Scientist: The target is the Co-chaperone DjlA N-terminal domain-containing protein from Rhodothermales: MIERDFLLRQVHQLAQVLAAVIGRRGEGDHVEAEEALAEGLQSTLGVRLDRLRAMSRPEVTALVSEDGAVSAEKAVALADVLSEDAEAEGRVRARWLYEAALAVGGPVPFDVQARLDALPEG

The starting design is a nanobody, numbered sequentially along its chain: DVQLVESGGGLVQAGGSLRVSCAASGRTFLIYGTGWFRQAPGKEREFVAAISSPDDGTYYADSVKGRFTISRDSAKNTVYLQMNSLKPEDTAVYYCAAAFVSVPEFYRDPDAYNYWGQGTQVTVSS

Structure prediction before any mutation:
Amino acid sequence: MIERDFLLRQVHQLAQVLAAVIGRRGEGDHVEAEEALAEGLQSTLGVRLDRLRAMSRPEVTALVSEDGAVSAEKAVALADVLSEDAEAEGRVRARWLYEAALAVGGPVPFDVQARLDALPEG
Amino acid sequence: DVQLVESGGGLVQAGGSLRVSCAASGRTFLIYGTGWFRQAPGKEREFVAAISSPDDGTYYADSVKGRFTISRDSAKNTVYLQMNSLKPEDTAVYYCAAAFVSVPEFYRDPDAYNYWGQGTQVTVSS
């Protein structure tokens, strides 16, 4: 079984969800952007958007963990998607995921703090 | 949205050099990788080079290694491709592209890129 290949596929899929959400929002299609967000998360992670918006920090951290250890790649990918949520609850989870990626202390993009700082206040 | 604009293409003699640029605007903080691809007449688009943010890791197609150098000026949100020792085979439209995926293993795959520029023509005469 190739666990890293599965992880990388999920990371790629999350990047595609992000592009879809940004595209719909750029066209002013906010309902379609939320639909793209919800469908993308369901398709990639099997999680409803309204459930994800309600998760505790440990629950959301578990979504991006492998054997109890946070995958920085997946955490950043999911945080990027949730940073585009129109609802503050999604953006709170994005903050938590960026923080989790930073806390790993390993190979994480150096600009994650800049991404945290760019989040709109809810 | 992210918008990418290439510049610097032109006509050059074999053995010569050109530098092409890719300026990014919009939500540039979401870009993990910037890649250059090229498409020659009658051929499929092929990977040339990529650079990752923020570590400035660089990746090259074998056909350009040692001749081309990719670099990034983050203050200007611009990626450069310095092309030296140009050959007629390098003639193509050069496209820059931006990837939201944070995993460099995908940067050779055009499907990993979410935004594309319109391209700049590079012509190398013999």

How does it sit?

Colleague: All three CDR loops reach the target. In CDR1, Arg27 forms a salt bridge with target Glu84, Leu30 touches target Leu18, and Tyr32 hydrogen-bonds to target Asp80 and Arg115. CDR2's Pro54 rests on a target loop at Pro109 and Phe110. CDR3 lies along a helix, with Phe100 against target Leu18, Ala19 and Ile22, and Phe106 against target Leu8 and His12. Every structure and binding effect here is computed, and none is measured.

Scientist: With that as the reference, what does Tyr115 to Met in CDR3 do?

Colleague: Predicted affinity is lower. The tyrosine only grazes target Ala19, Ile22 and Gly23, yet with methionine the nanobody has no reliable pose. Such light contacts don't explain the loss.

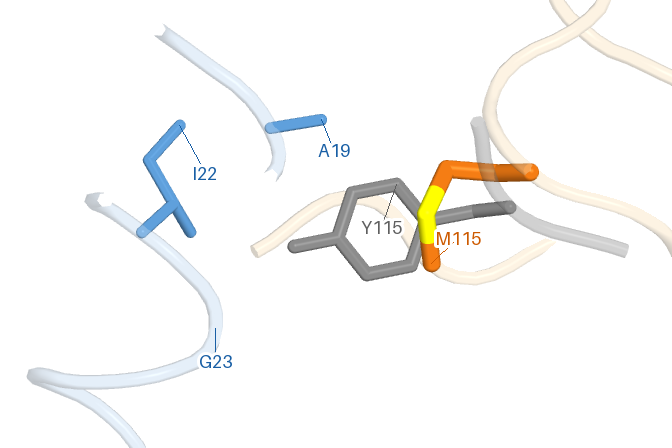
Binder Tyr115 to Met near target Ala19, Ile22 and Gly23, with the old side chain gray, the new one orange and target residues blue. Each close-up shows one of several predicted models, with close polar atoms joined by dashes; the description keeps to bonds found in a majority of the models.

Scientist: And Val103 to Ser, in the same loop?

Colleague: That is expected to hurt. Valine sits against target Leu8 and Glu73, while the serine variant's placement is uncertain. A hydroxyl may be a poor neighbor for the greasy leucine.

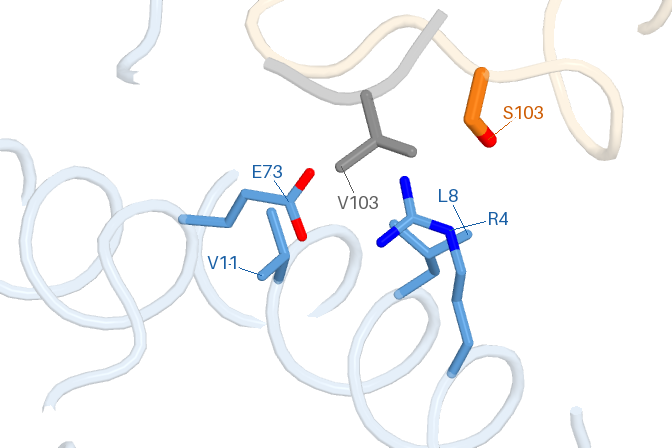
Binder Val103 to Ser, with target Arg4, Leu8, Val11 and Glu73.

Scientist: What about Ile31 to Asp in CDR1?

Colleague: It is predicted to diminish binding sharply. Isoleucine only brushes target Arg115, and although aspartate could in principle pair with arginine, no dependable pose emerges. Perhaps the isoleucine supports its own loop. The starting design remains the reference.

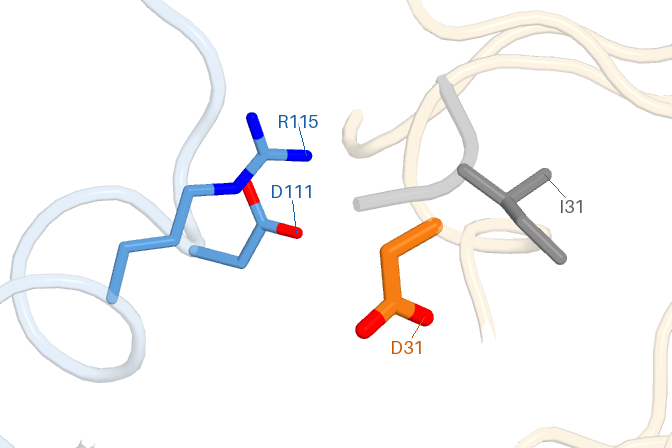
Binder Ile31 to Asp, overlaid on the earlier pose, with target Asp111 and Arg115.

Scientist: Next door, Leu30 to Tyr?

Colleague: Predicted affinity is higher, so this becomes the reference. Leucine lies against target Leu18. Tyrosine keeps that contact, reaches Ile22, Asp80 and Glu84, and hydrogen-bonds to Ser83 and Glu84. Binder Arg27 also settles against target Ile22. A ring tipped with a hydroxyl seems to suit a site that is part hydrophobic, part polar.

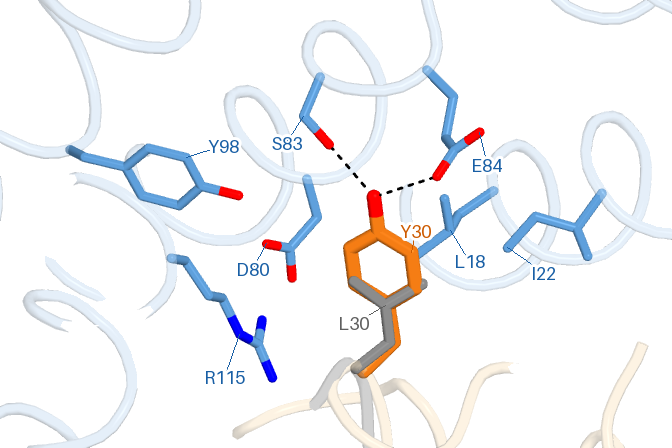
Binder Leu30 to Tyr, with target Leu18, Ile22, Asp80, Ser83, Glu84, Tyr98 and Arg115.

Scientist: How does Phe100 to Thr fare in CDR3?

Colleague: It is expected to hurt badly. The ring covers target Ala15, Leu18, Ala19 and Ile22, a hydrophobic helix face. Threonine is probably too small and polar to do that, and the variant cannot be placed with confidence.

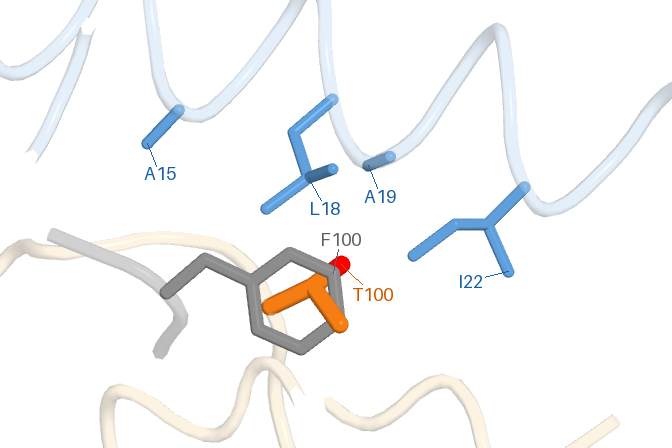
Binder Phe100 to Thr, with target Ala15, Leu18, Ala19 and Ile22.

Scientist: Back in CDR1, what comes of Tyr32 to Arg?

Colleague: This mutation is predicted to boost binding and is carried forward. In the reference, tyrosine contacts target Val76 and Arg115, hydrogen-bonding to the latter. Arginine instead forms a salt bridge with target Asp80 and leans on Pro109. Binder Tyr30 gains packing with target Ser83 and Arg115, and binder Pro54 with target Val108. The new charge pair plausibly helps outweigh the hydrogen bonds lost, including binder Tyr30's to Ser83 and binder Asn114's to target Gln16.

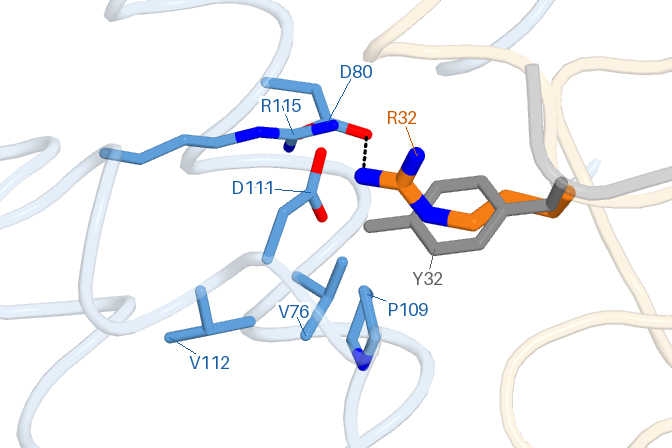
Binder Tyr32 to Arg, with target Val76, Asp80, Pro109, Asp111, Val112 and Arg115.

Scientist: This round combines Pro54 to Ser, Phe100 to Lys and Phe106 to Ile. What happens?

Colleague: Predicted affinity is far lower, with no trustworthy pose. In the reference, the proline touches target Val108, Pro109 and Phe110, and both rings lie on the helix running from target Leu8 to Ile22. Lysine would bring charge to a hydrophobic patch, but the blame can't be assigned to any one mutation.

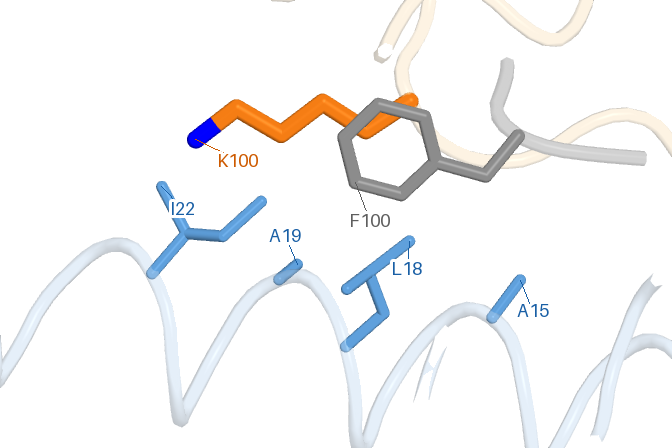
Binder Phe100 to Lys, with target Ala15, Leu18, Ala19 and Ile22.

Scientist: What about Asn114 to Gln in CDR3?

Colleague: It is expected to help, giving a new reference. Asparagine by now only skims target Ala15, Gln16 and Ala19. Glutamine packs against both alanines, presumably because its extra methylene closes the gap. Binder Pro54 loses contact with target Pro109.

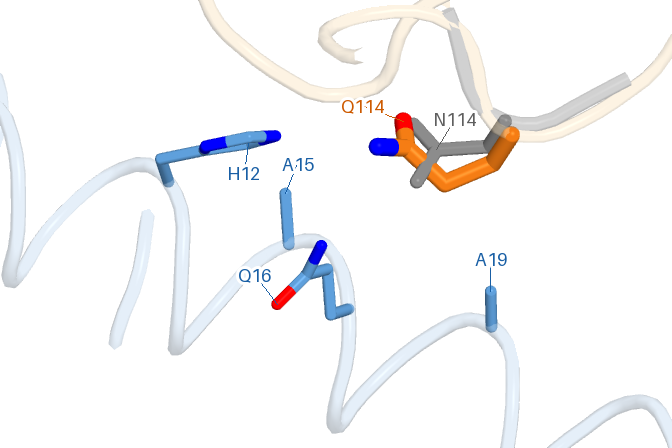
Binder Asn114 to Gln, with target His12, Ala15, Gln16 and Ala19.

Scientist: And Pro54 to Val, Val103 to Gly and Tyr115 to His together?

Colleague: The set is predicted to boost binding, and all three stay. Position 54 shifts from target Val108 and Phe110 to Pro107 and Val108, while binder Asp56 picks up Phe110. Gly103 and His115 make no lasting target contact, giving up target Leu8 and Ala19 respectively. A better CDR2 fit may account for the gain, though no mutation is isolated. Evidently this design can do without the old contacts at 103 and 115.

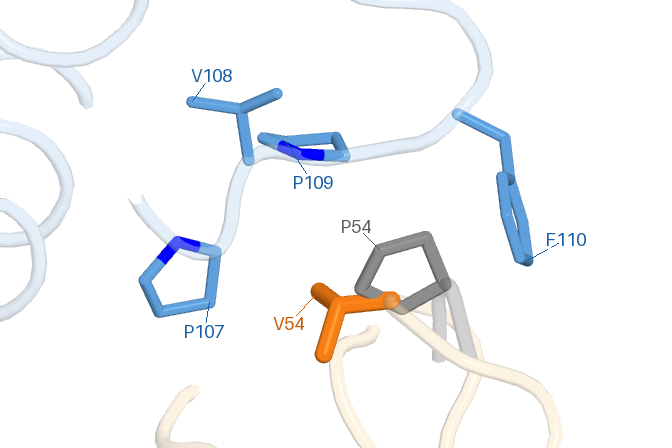
Binder Pro54 to Val, with target Pro107, Val108, Pro109 and Phe110.

Scientist: What follows from Val54 to Ala, Asp55 to Gln and Phe100 to Leu?

Colleague: Together they are expected to hurt considerably. Alanine only grazes the target loop that valine packs against, though Gln55 reaches target Pro107. Leucine keeps target Leu18 and Ala19 but misses Ala15 and Ile22. Binder Asp56 leaves target Phe110, and binder Tyr30 trades packing on target Ser83 and Arg115 for a hydrogen bond to Ser83. Thinner hydrophobic coverage is a likely cause, but the effects can't be separated.

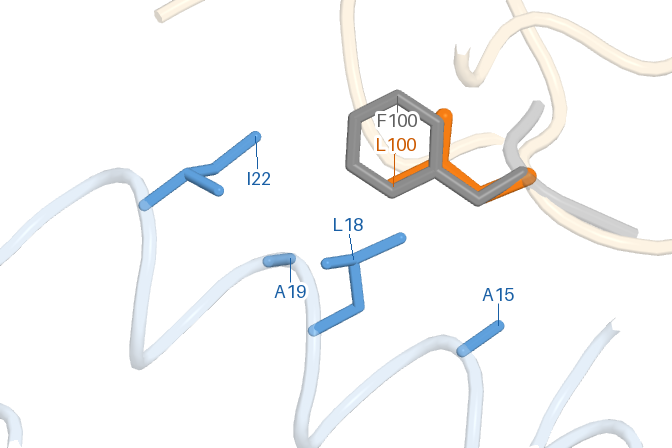
Binder Phe100 to Leu, with target Ala15, Leu18, Ala19 and Ile22.

Scientist: How about Phe29 to Pro in CDR1?

Colleague: Predicted affinity is much lower. The ring nestles among target Tyr98, Pro109, Asp111, Val112 and Arg115, whereas proline offers just a backbone hydrogen bond to Arg115. Binder Tyr30 loses its bond to that arginine and its packing on target Ser83, and binder Val54 leaves target Val108. The ring appears to steady its neighbors as well as fill its site.

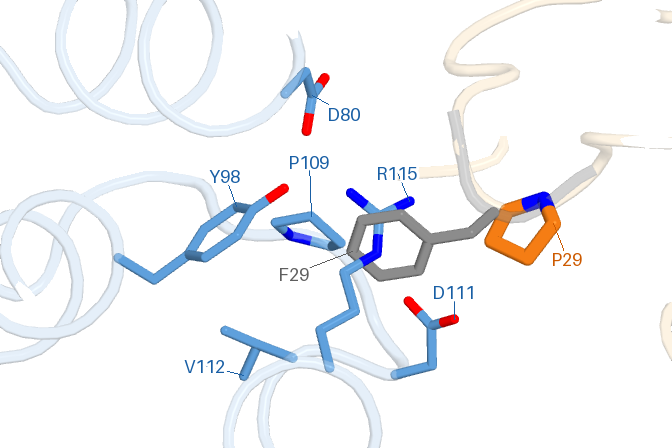
Binder Phe29 to Pro, with target Asp80, Tyr98, Pro109, Asp111, Val112 and Arg115.

Scientist: And Tyr30 to Ala?

Colleague: That is predicted to diminish binding greatly. Tyrosine now spans target Leu18, Asp80, Ser83, Glu84 and Arg115, hydrogen-bonding to the last two. A methyl group can hardly replace that reach, and no convincing pose remains.

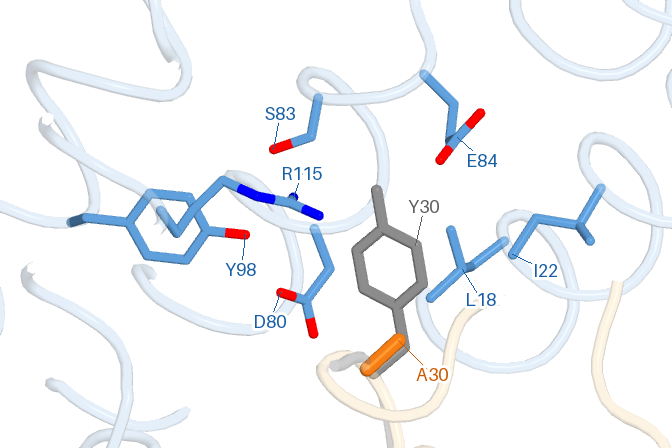
Binder Tyr30 to Ala, overlaid on the earlier pose, with target Leu18, Ile22, Asp80, Ser83, Glu84, Tyr98 and Arg115.

Scientist: What does Arg27 to Lys do, also in CDR1?

Colleague: It is expected to help, and the reference takes it on. Lysine preserves the salt bridge with target Glu84 and the contact with Ile22, and adds packing against Glu84. Its slimmer tip may fit more snugly while supplying the same charge.

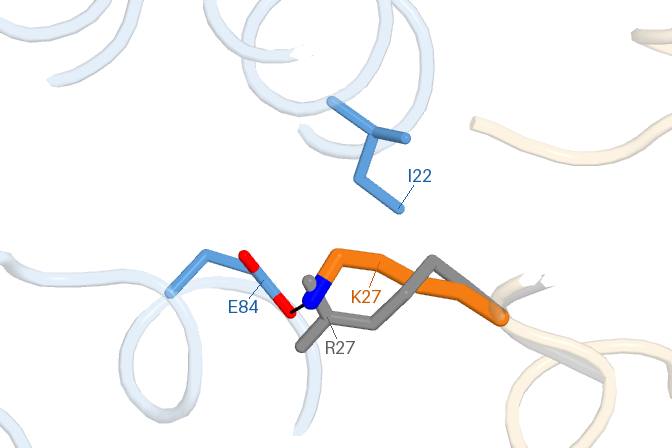
Binder Arg27 to Lys, with target Ile22 and Glu84.

Scientist: What about Phe29 to Glu?

Colleague: Predicted affinity is far lower. Of the ring's partners, glutamate keeps only target Arg115, and its charge lands near target Glu84. Binder Arg32 also ends up close to target Arg115, another like-charge pairing. Binder Lys27 loses its packing on Glu84, and binder Tyr30 its bond to Arg115. Repulsion probably compounds the loss of the ring.

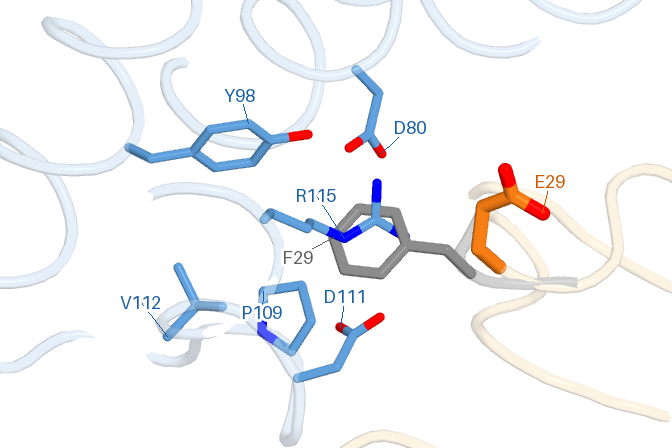
Binder Phe29 to Glu, with target Asp80, Tyr98, Pro109, Asp111, Val112 and Arg115.

Scientist: Suppose Tyr30 to Leu restores the starting residue?

Colleague: Expect it to hurt severely, going by the prediction. Leucine cannot make tyrosine's side-chain hydrogen bonds at target Glu84 and Arg115, and the pose becomes uncertain. Since the starting design accommodates leucine, the later mutations may have made the interface depend on tyrosine.

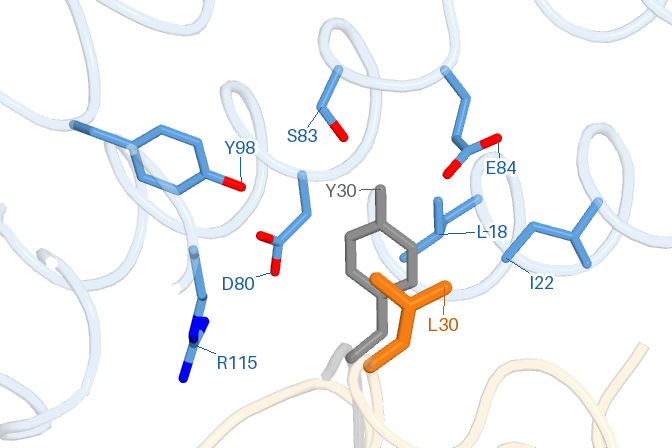
Binder Tyr30 to Leu, with target Leu18, Ile22, Asp80, Ser83, Glu84, Tyr98 and Arg115.

Scientist: And Phe29 to Pro, now with Lys27 present?

Colleague: Again it is predicted to diminish binding steeply. A backbone hydrogen bond to target Arg115 replaces the ring's packing, and the binder's Lys27, Tyr30 and Arg32 are disturbed as they are with glutamate. That shared pattern points to the missing ring as the common cause.

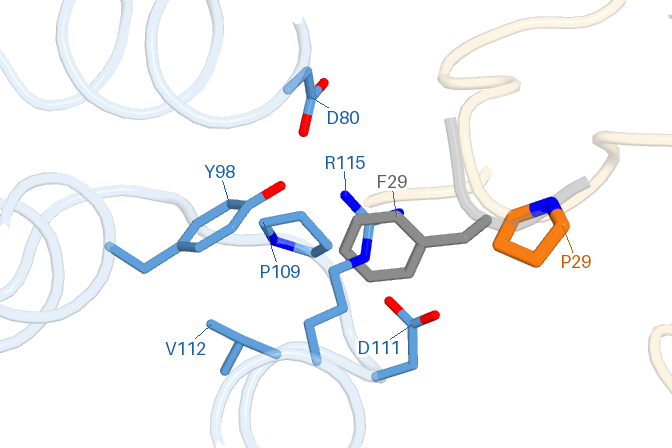
Binder Phe29 to Pro, with target Asp80, Tyr98, Pro109, Asp111, Val112 and Arg115.

Scientist: What if Lys27 to Arg, Arg32 to Tyr and Val54 to Pro come together?

Colleague: Predicted affinity is much lower, and no pose is well supported. Tyrosine cannot keep the salt bridge to target Asp80, and proline replaces the valine lying on target Pro107 and Val108. All three are starting residues, so their value seems to depend on the rest of the design. Which reversal matters most is unresolved.

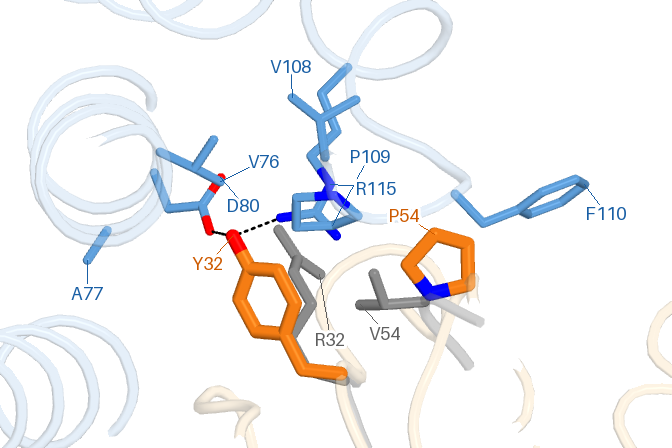
Binder Arg32 to Tyr and Val54 to Pro, with target Val76, Ala77, Asp80, Val108, Pro109, Phe110 and Arg115.

Scientist: And Lys27 to Tyr, Arg32 to Leu and Val54 to Tyr?

Colleague: That combination is expected to hurt greatly, and its placement is unreliable. It removes the positive charges paired with target Glu84 and Asp80, and puts a bulky ring where valine meets the target loop. Any of these could contribute.

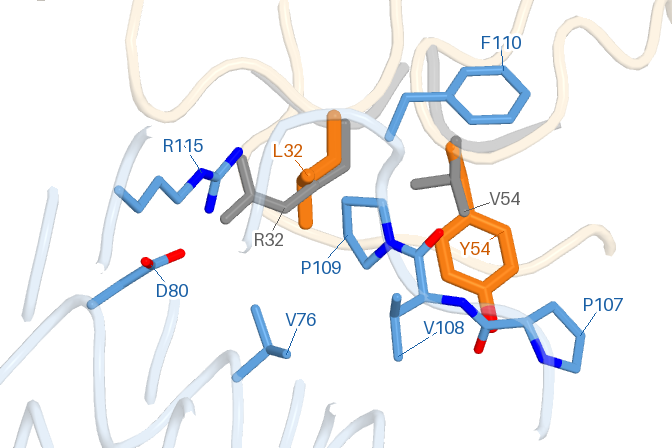
Binder Val54 to Tyr and Arg32 to Leu, with target Val76, Asp80, Pro107, Val108, Pro109, Phe110 and Arg115.

Scientist: Which design is best overall?

Colleague: The reference carrying Lys27, Tyr30, Arg32, Val54, Gly103, Gln114 and His115. Its predicted affinity is far higher than the starting design's, and its modelled interface is confident. Its sequence is: DVQLVESGGGLVQAGGSLRVSCAASGKTFYIRGTGWFRQAPGKEREFVAAISSVDDGTYYADSVKGRFTISRDSAKNTVYLQMNSLKPEDTAVYYCAAAFVSGPEFYRDPDAYQHWGQGTQVTVSS

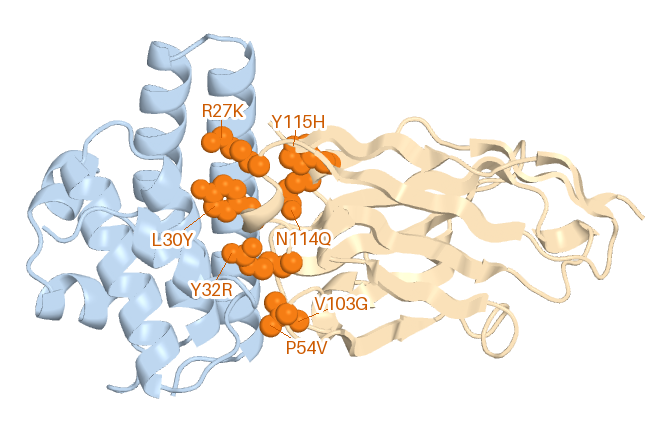
The whole final complex, with the target pale blue, the binder pale orange and side chains that differ from the start as orange spheres.

Scientist: So what does this target want from a binder?

Colleague: The predictions favor aromatic side chains at three binder positions: Phe29 in the site around target Tyr98 and Val112, Tyr30 reaching from target Leu18 to hydrogen-bond with Glu84 and Arg115, and Phe100 covering the helix face from target Ala15 to Ile22. They also favor positive charges, with Lys27 facing target Glu84 and Arg32 facing target Asp80.

Around these, Gln114 suits target Ala15 and Ala19, and Val54 fits the target's Pro107 and Val108, though its benefit is seen only in combination. Binder Phe106 packs near target Leu8 and His12, and binder Glu105 pairs with target Arg4, but neither is tested alone.

The predictions argue against shrinking the three aromatics, putting acids at binder positions 29 or 31, or stripping the positive charges. Even lightly touching positions need care, as Asp31 and Met115 suggest.